A phenylalanine in a loop between helices is the landmark of this site on a four-helix bundle protein from Bacteroidota. The binder is an antibody Fv, with its heavy and light chains each numbered sequentially. All structures and binding outcomes here come from computation, not measurement.

Target sequence: MTKEELISRFRDFAIANAELIASLPFNIINKNYSNQLIRCSSSSSANYRAACRAKSTADFINKLKIVEEELDETLHFLDLLKHFNNDLSREIAELEKEGNELLSIIVSAINTIRNKIKT

Starting binder: VH: EVQLVESGGALVQPGRSLRLSCAASGFTFSNVEMHWVRQAPGKGLEWVSGISSNSYQKGYADSVKGRFTISRDNAKNSLYLQVNSLRAEDTALYYCVKDLDDDDDDFLSADALDYWGQGTLVTVSS VL: DIVMTQFPLSLPVTPGEPASISCRSSQSLQFFPNNYTLDWYLQKPGQSPQLLIYLASNRHSGVPDRFSGSGSGTDFTLKISRVEAEDVGVYYCMQSLDILTFGQGTRLEIK

This is the structural model for those sequences.
């Protein structure tokens, strides 16, 4: 998977989360969790793009760590939204699956780079 | 100071359409949830529609769902309500309403309608 | 939809005396522990509505302390400790747990 392919995948993930938000019932729970979900899912995409333009290995790792944190937070809010929106659990689970795959890719990349620096 | 100025209300026949506008100033419009509330002559208040600051979340009262569309243009500090297939029971003064500023970092944000415009009158009469 | 029922619908009051307005919801307005999505609004004659109380008990900026809100679950009360002439108007409760709905209004008038 090229970095351009992964940039596109993060972008599509951010868009898919925004589309989920647009389908939610208008109530206080969904409004509060959706505000957090759109922030962190969009930020994960933006920070991965920034990581691809990193000027050093240390900068790259730092930006990937931000992506990791934003993805973990995205999964947290998806789980909360799933609890309060049972009728959308399938749609939310598909987003959780993609978020976990992206998270696994990022974590693996961080570990690989850290191991290479030590040698 | 917060200002909300509605326009676009008119006398129209049933089945026609209008576009209501609200010009906002005195606050950071792009950070704030906005609403439309209407009041039929001599009657109580009825919430019509709401829209989140980023437009991704929109809500409608059952009485207008499928006929009315809320939108906003954050670059123009403007809120809109497209009102289609108008009926006699849509006759009302339509208020543009600001939700309470949501810049507190508290996890919970409640809807509190802290500023109201003067309203724009829509009259639907055959 | 959550139905909001106010009583009384008409409230004549002698100036200087207390007033109490009740609001009942068709279901609990608890969103989170100790959080009730219930507001009170006043519409003075010829004016747009103004926010008095939000989250059941918090006074909005500039609202006199003679106004207080209380309640939990499905039952809420707005109290005015000493009614003044400028308090005349129609009072509405509103819930925001789901789509927003108002009570029918309570008209407060001076006897």
């Amino acid at each position: 998977m090229t970095k351009e392919e992964l940039i596109s995948r993060f972008r599509d993930f951010a868009i898919a989360n925004a589309e989920l938000i647009a389908s939610l019932p208008f109530n206080i729970i969904n409004k509060n969790y959706s505000n957090q979900l759109i922030r962190c899912s969009s930020s994960s995409s933006a920070n991965y793009r920034a990581a691809c333009r990193a000027k050093s290995t240390a900068d790259f790792i730092n930006k990937l760590k931000i992506v990791e944190e934003e993805l973990d937070e995205t999964l947290h809010f998806l789980d909360l939204l799933k609890h309060f929106n049972n009728d959308l659990s399938r749609e939310i689970a598909e987003l959780e699956k993609e978020g976990n795959e992206l998270l696994s890719i990022i974590v693996s990349a961080i570990n690989t780079i850290r191991n290479k620096i030590k040698t | 100071e917060v200002q909300l100025v509605e326009s676009g209300g008119a006398l129209v026949q049933p089945g026609r359409s209008l576009r209501l506008s609200c010009a906002a100033s005195g606050f950071t419009f792009s950070n704030v949830e906005m609403h439309w509330v209407r009041q039929a002559p001599g009657k109580g208040l009825e919430w019509v529609s709401g829209i989140s600051s980023n437009s991704y979340q929109k809500g409608y009262a059952d009485s207008v769902k499928g006929r009315f569309t809320i939108s906003r243009d954050n670059a123009k500090n403007s809120l809109y309500l497209q009102v289609n297939s108008l009926r006699a029971e849509d006759t009302a003064l339509y208020y543009c309403v600001k939700d309470l500023d949501d810049d507190d970092d508290d996890f919970l944000s409640a809807d509190a309608l802290d500023y109201w415009g003067q309203g724009t009158l829509v009259t639907v009469s055959s | 939809d959550i139905v909001m029922t106010q009583f009384p619908l008409s409230l004549p009051v002698t100036p200087g005396e207390p007033a109490s307005i009740s609001c009942r919801s068709s279901q609990s307005l608890q969103f989170f522990p100790n959080n009730y999505t219930l507001d009170w609004y006043l519409q003075k004659p010829g004016q747009s509505p103004q926010l008095l109380i939000y989250l059941a008990s918090n006074r909005h900026s500039g609202v006199p302390d003679r106004f207080s809100g209380s309640g939990s679950g499905t039952d809420f009360t707005l109290k005015i400790s000493r009614v003044e002439a400028e308090d005349v108007g129609v009072y509405y409760c509103m819930q925001s747990l789901d789509i927003l709905t108002f009570g029918q209004g309570t008209r407060l008038e001076i006897k």

In the starting model, heavy H35, W47 and Q57 surround that phenylalanine, target F26. Heavy E33 and D111 form salt bridges with target K31, and the light chain meets target I28 and I29. Each step makes substitutions in the parent, the best design so far, and is compared with it.

## Step 1: heavy 56 and 111

Problem: Does heavy Y56D/D111N make the predicted association less stable?

Solution: Yes, much less stable. In CDR-H2, Y56 packs against target A18 and I38, whereas D56 meets I21 instead. In CDR-H3, neutral N111 gives up the salt bridge to target K31. Heavy Q57 also loses target F26. Both the charge beside a nonpolar patch and the missing ion pair are plausible costs.

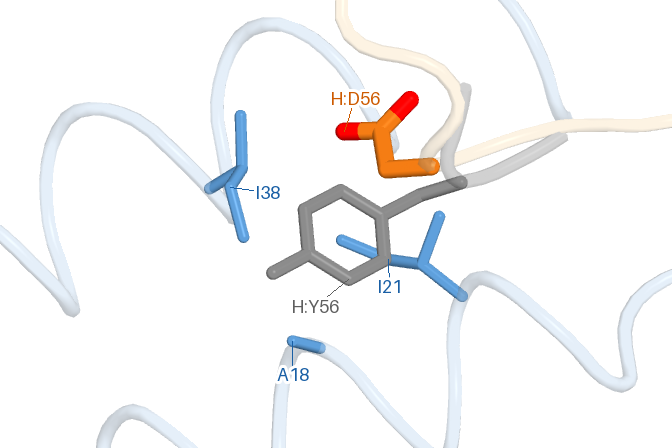
Heavy Y56D near target A18, I21 and I38, with the old side chain gray, the new one orange and target residues blue. These views use one predicted model apiece and draw its polar contacts as dashes; the text counts only contacts that most of the models share.

## Step 2: heavy 56 and 59

Problem: Does heavy Y56N/G59L enhance predicted binding?

Solution: No, it reduces it sharply. The variant cannot be placed reliably, so its contacts are unknown. N56 removes the ring that covers target A18 and I38, while leucine may crowd the spot where heavy G59 grazes target F26.

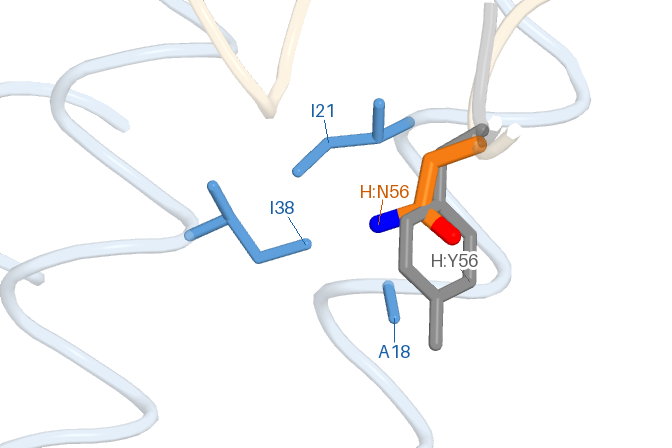
Heavy Y56N, laid onto the parent's pose, near target A18, I21 and I38.

## Step 3: heavy 57 and light 31

Problem: Tell me if heavy Q57K with light F31L compromises predicted binding.

Solution: Yes, it is compromised. K57 hydrogen-bonds to the backbone of target I21, A22 and L24 but loses glutamine's contact with K31. Light L31, in CDR-L1, still packs against target I28 and I29. The added bonds may not repay the cost of bringing a positive charge near target K31, or the smaller leucine may fit less well.

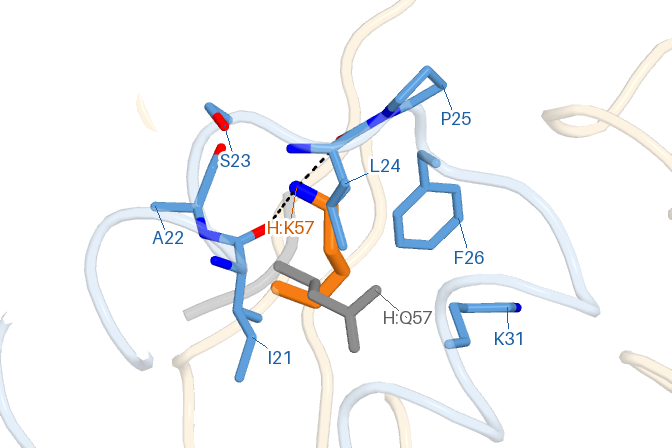
Heavy Q57K with target I21, A22, L24, F26 and K31.

## Step 4: heavy 59 and light 31

Problem: Is heavy G59K with light F31L predicted to strengthen or weaken binding?

Solution: To weaken it greatly. No dependable model of the complex emerges. Since light F31L still allows one in step 3, suspicion falls on the long lysine replacing glycine beside target F26.

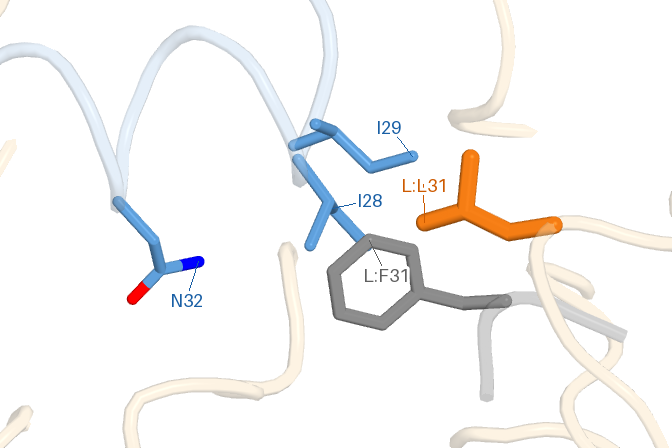
Light F31L with target I28, I29 and N32.

## Step 5: heavy 56 and 57

Problem: Does heavy Y56L/Q57M make the modelled association less stable?

Solution: No, it becomes more stable, and this variant is the new parent. L56 keeps target A18 and I38 and adds I21. M57 retains glutamine's contacts with target I21, F26 and K31 while reaching L24 and N30. Flexible, nonpolar methionine seems suited to this largely hydrophobic groove, though the gain belongs to the pair.

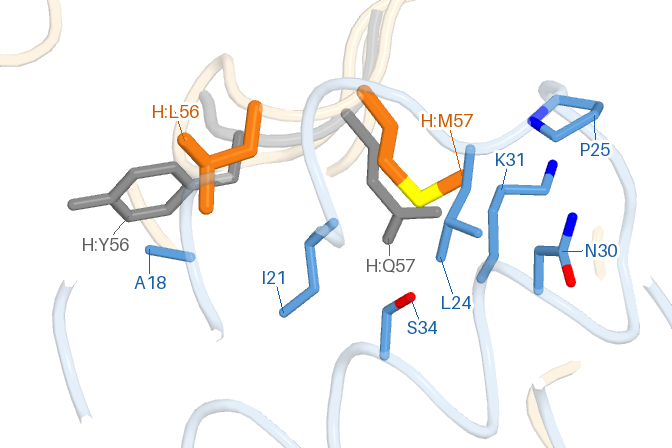
Heavy Y56L/Q57M with target A18, I21, L24, N30 and K31.

## Step 6: heavy 56 and light 97

Problem: Does heavy L56Y with light L97R enhance computed binding?

Solution: No, it reduces it. Y56 holds target A18 and I38 but loses I21. In CDR-L3, R97 loses leucine's backbone-to-backbone hydrogen bond with target I28 and only brushes N27, I28 and I29. A side chain can evidently affect a main-chain bond, perhaps by shifting the loop.

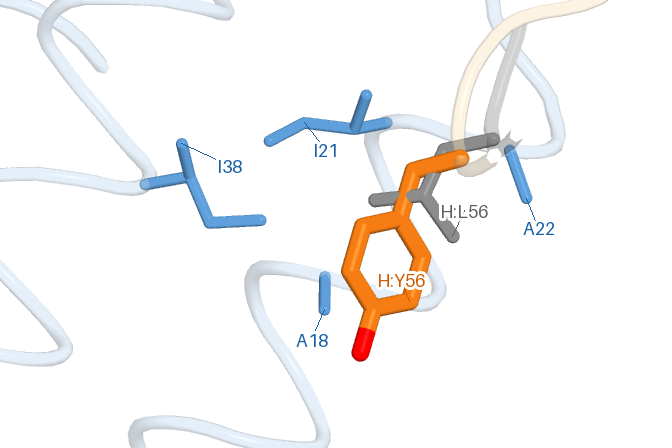
Heavy L56Y with target A18, I21, A22 and I38.

## Step 7: heavy 57 and light 37

Problem: Tell me if heavy M57Y with light T37V compromises modelled binding.

Solution: Yes, it suffers. Y57 keeps methionine's contacts and hydrogen-bonds to the backbone of target P25 and N27. However, heavy H35 loses target F26, heavy L56 loses I21, and heavy E33 stops packing against K31. Light 37 just skims target I28 either way. The rigid ring may make its contacts at its neighbors' expense.

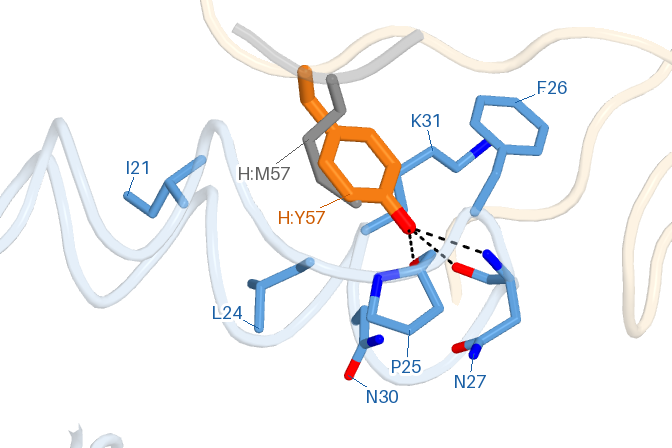
Heavy M57Y with target I21, P25, F26, N27 and K31.

## Step 8: heavy 50 and 58

Problem: Is heavy G50N/K58V predicted to strengthen or weaken binding?

Solution: To weaken it severely. N50 presses against target F26, which glycine only grazes, while position 58 stays marginal. Heavy H35 and W47 both lose F26, and heavy E33 loses its packing against target K31. The asparagine probably occupies space that the target's ring needs.

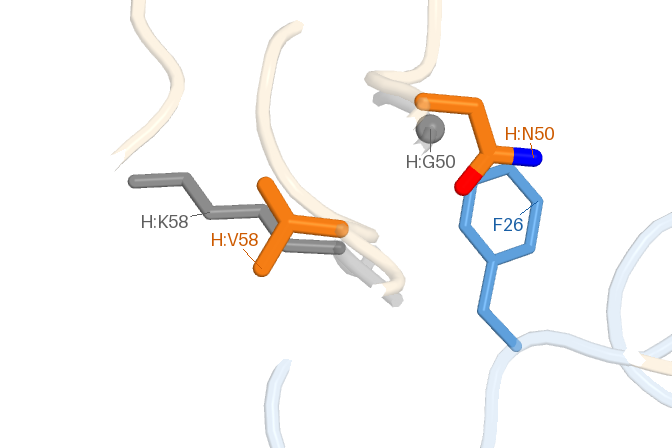
Heavy G50N/K58V beside target F26.

## Step 9: heavy 59 and 109

Problem: Does heavy G59S/S109L make the computed association less stable?

Solution: Yes, far less stable. S59 packs against target F26, which loses heavy H35 and W47. In CDR-H3, L109 forfeits serine's backbone hydrogen bond to target N32 and makes only glancing contacts. Either disturbance could account for the drop.

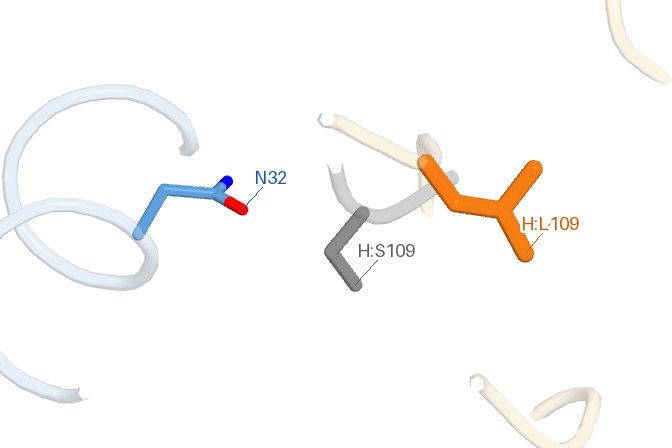
Heavy S109L beside target N32.

## Step 10: heavy 56 and 107

Problem: Does heavy L56Y/F107D enhance predicted binding?

Solution: No, it is about the same, and the parent stays. Here Y56 reaches target A18, I21 and I38, just as leucine does. Heavy 107, in CDR-H3, touches the target only lightly before and after. Light D98 and I99 gain contacts with target N27 and F26, respectively. Tyrosine thus seems acceptable at heavy 56, pointing to light L97R as the likelier cost in step 6.

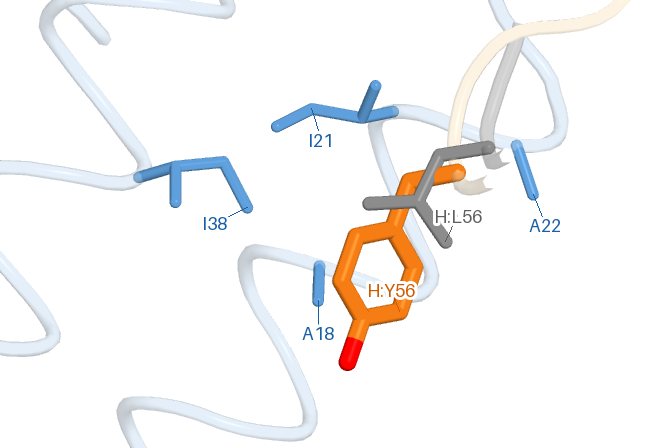
Heavy L56Y beside target A18, I21, A22 and I38.

## Step 11: heavy 33 and light 31

Problem: Tell me if heavy E33D with light F31T compromises computed binding.

Solution: Yes, it does. In CDR-H1, the shorter D33 keeps the salt bridge to target K31 but loses packing against F26 and K31. Light T31 scarcely reaches target I28 and loses I29. Heavy D99 gains a salt bridge to K31, but the backbone bonds from heavy S109 to target N32 and light L97 to target I28 disappear. Extra charge pairing apparently does not replace a close fit.

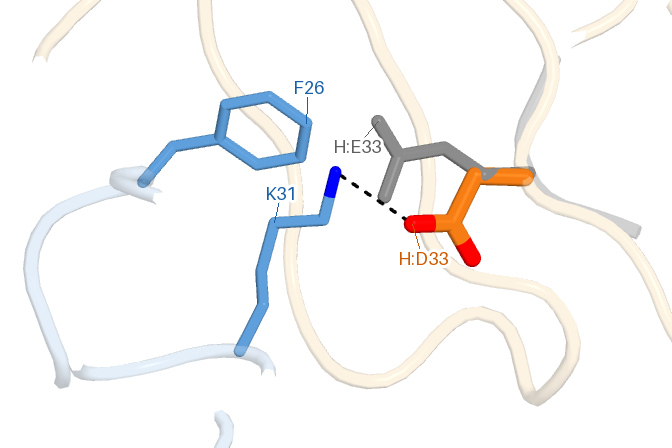
Heavy E33D with target F26 and K31.

## Step 12: heavy 102 and light 97

Problem: Is heavy D102N with light L97Y predicted to strengthen or weaken binding?

Solution: To strengthen it, and both substitutions pass into the new parent. Light Y97 preserves the backbone hydrogen bond to target I28 and adds packing against that residue. Heavy 102, in CDR-H3, has no lasting target contact in either form. The ring is the more visible explanation, although removing a charge from the acidic CDR-H3 may also help.

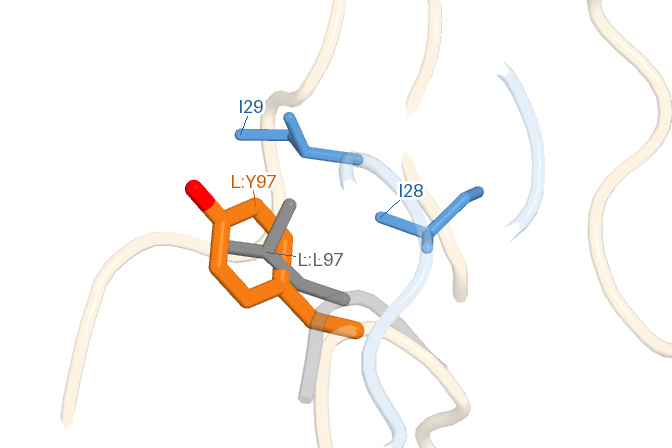
Light L97Y with target I28 and I29.

## Step 13: heavy 56 and light 97

Problem: Does heavy L56G with light Y97R make the predicted association less stable?

Solution: Yes, much less stable. Glycine has no side chain to cover target A18, I21 and I38. Light R97 packs against target I29 but loses both the packing and the backbone bond at I28. Two hydrophobic patches lose their partners together.

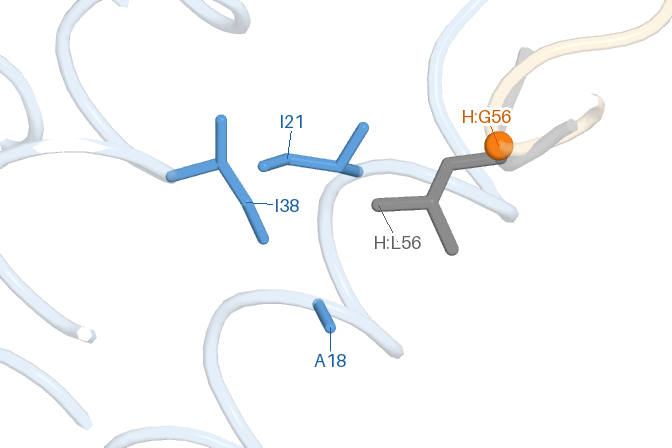
Heavy L56G with target A18, I21 and I38.

## Step 14: heavy 59 and 110

Problem: Does heavy G59S/A110S enhance modelled binding?

Solution: No, it reduces it greatly. Heavy 110, in CDR-H3, makes no persistent target contact before or after. S59 again presses against target F26, and heavy W47 again loses it. Echoing step 9, this suggests that even serine is too large here.

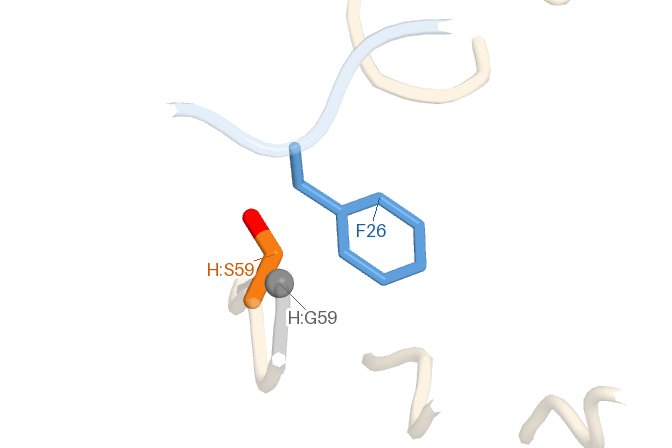
Heavy G59S beside target F26.

## Step 15: heavy 105 and 107

Problem: Tell me if heavy D105N/F107D compromises predicted binding.

Solution: No, it stays about level, and the parent is kept. In this parent, F107 packs against target N32, Y33 and Q36, whereas D107 merely brushes N32. Heavy 105 has no stable contact either way. Together with step 10, this suggests the ring contributes little despite its contacts.

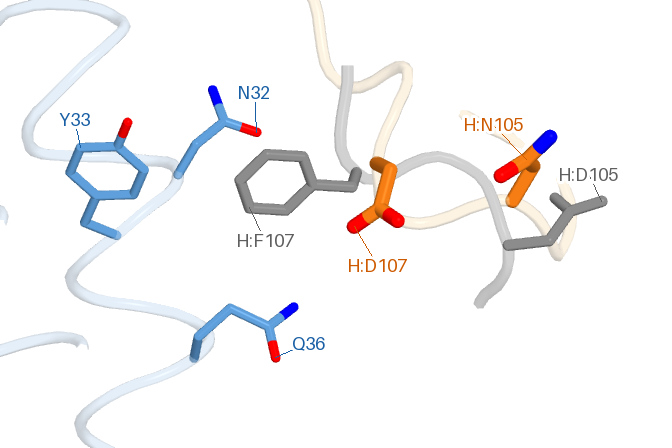
Heavy D105N/F107D with target N32, Y33 and Q36.

## Step 16: heavy 50 and 110

Problem: Is heavy G50L/A110V predicted to strengthen or weaken binding?

Solution: To weaken it sharply. L50 packs against target F26, which loses heavy H35 and W47, as in step 8. V110 gains only faint contact with target I28 and K31. Polar and nonpolar side chains at heavy 50 disturb the same contacts, so size is the likely trouble.

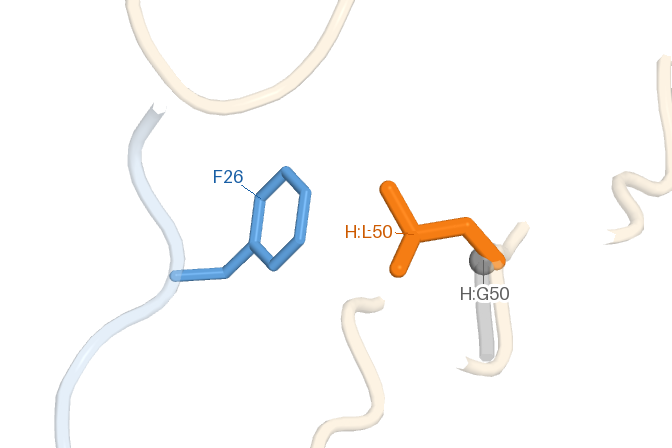
Heavy G50L beside target F26.

## Step 17: heavy 51 and 57

Problem: Does heavy I51P/M57F make the computed association less stable?

Solution: Yes, far less stable. F57 picks up target L24 and P25 but loses I21, and P51 loses isoleucine's slight contact with F26. As with tyrosine at 57, heavy H35 loses target F26 and heavy L56 loses I21. Proline, which lacks a backbone NH, may also distort CDR-H2.

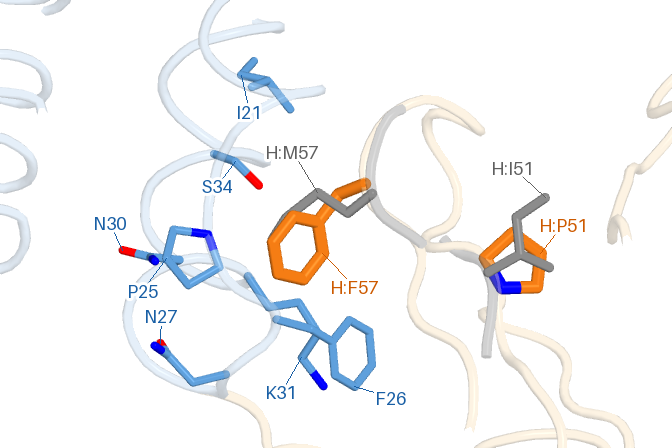
Heavy I51P/M57F with target I21, P25, F26, N30 and K31.

## What the target wants

The best design overall comes from step 12. It carries heavy Y56L/Q57M/D102N and light L97Y, has a confidently modelled interface, and is predicted to bind better than the start.

Final binder: VH: EVQLVESGGALVQPGRSLRLSCAASGFTFSNVEMHWVRQAPGKGLEWVSGISSNSLMKGYADSVKGRFTISRDNAKNSLYLQVNSLRAEDTALYYCVKDLDNDDDDFLSADALDYWGQGTLVTVSS VL: DIVMTQFPLSLPVTPGEPASISCRSSQSLQFFPNNYTLDWYLQKPGQSPQLLIYLASNRHSGVPDRFSGSGSGTDFTLKISRVEAEDVGVYYCMQSYDILTFGQGTRLEIK

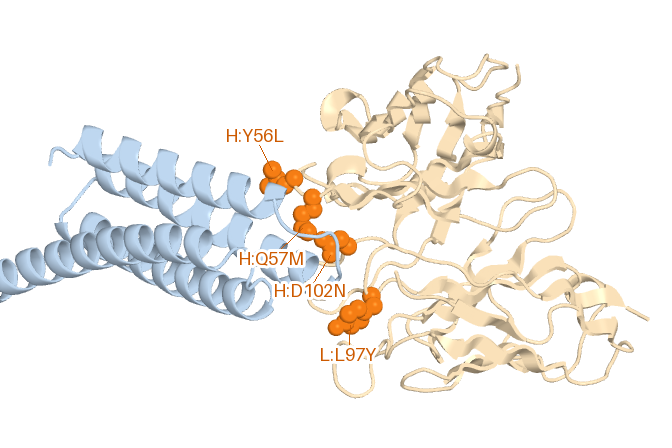
The final complex, with the target pale blue, the binder pale orange and side chains that differ from the start as orange spheres.

The predictions favor a pocket for target F26 lined by heavy H35 and W47, with glycine at heavy 50 and 59 leaving room for the ring. Beside it, they favor flexible methionine at heavy 57 and leucine or tyrosine at heavy 56, covering target A18, I21 and I38. Target K31 is best matched by the acidic heavy E33 and D111, and target I28 by aromatic light F31 and Y97, with the backbone bond from Y97 intact. Heavy 107 appears tolerant.

Because substitutions come in pairs, individual effects remain inferences. Still, the predictions disfavor any side chain tried at heavy 50 or 59, small polar residues or glycine at heavy 56, rings or lysine at heavy 57, and arginine at light 97. Above all, they disfavor new contacts that displace target F26 from its existing partners.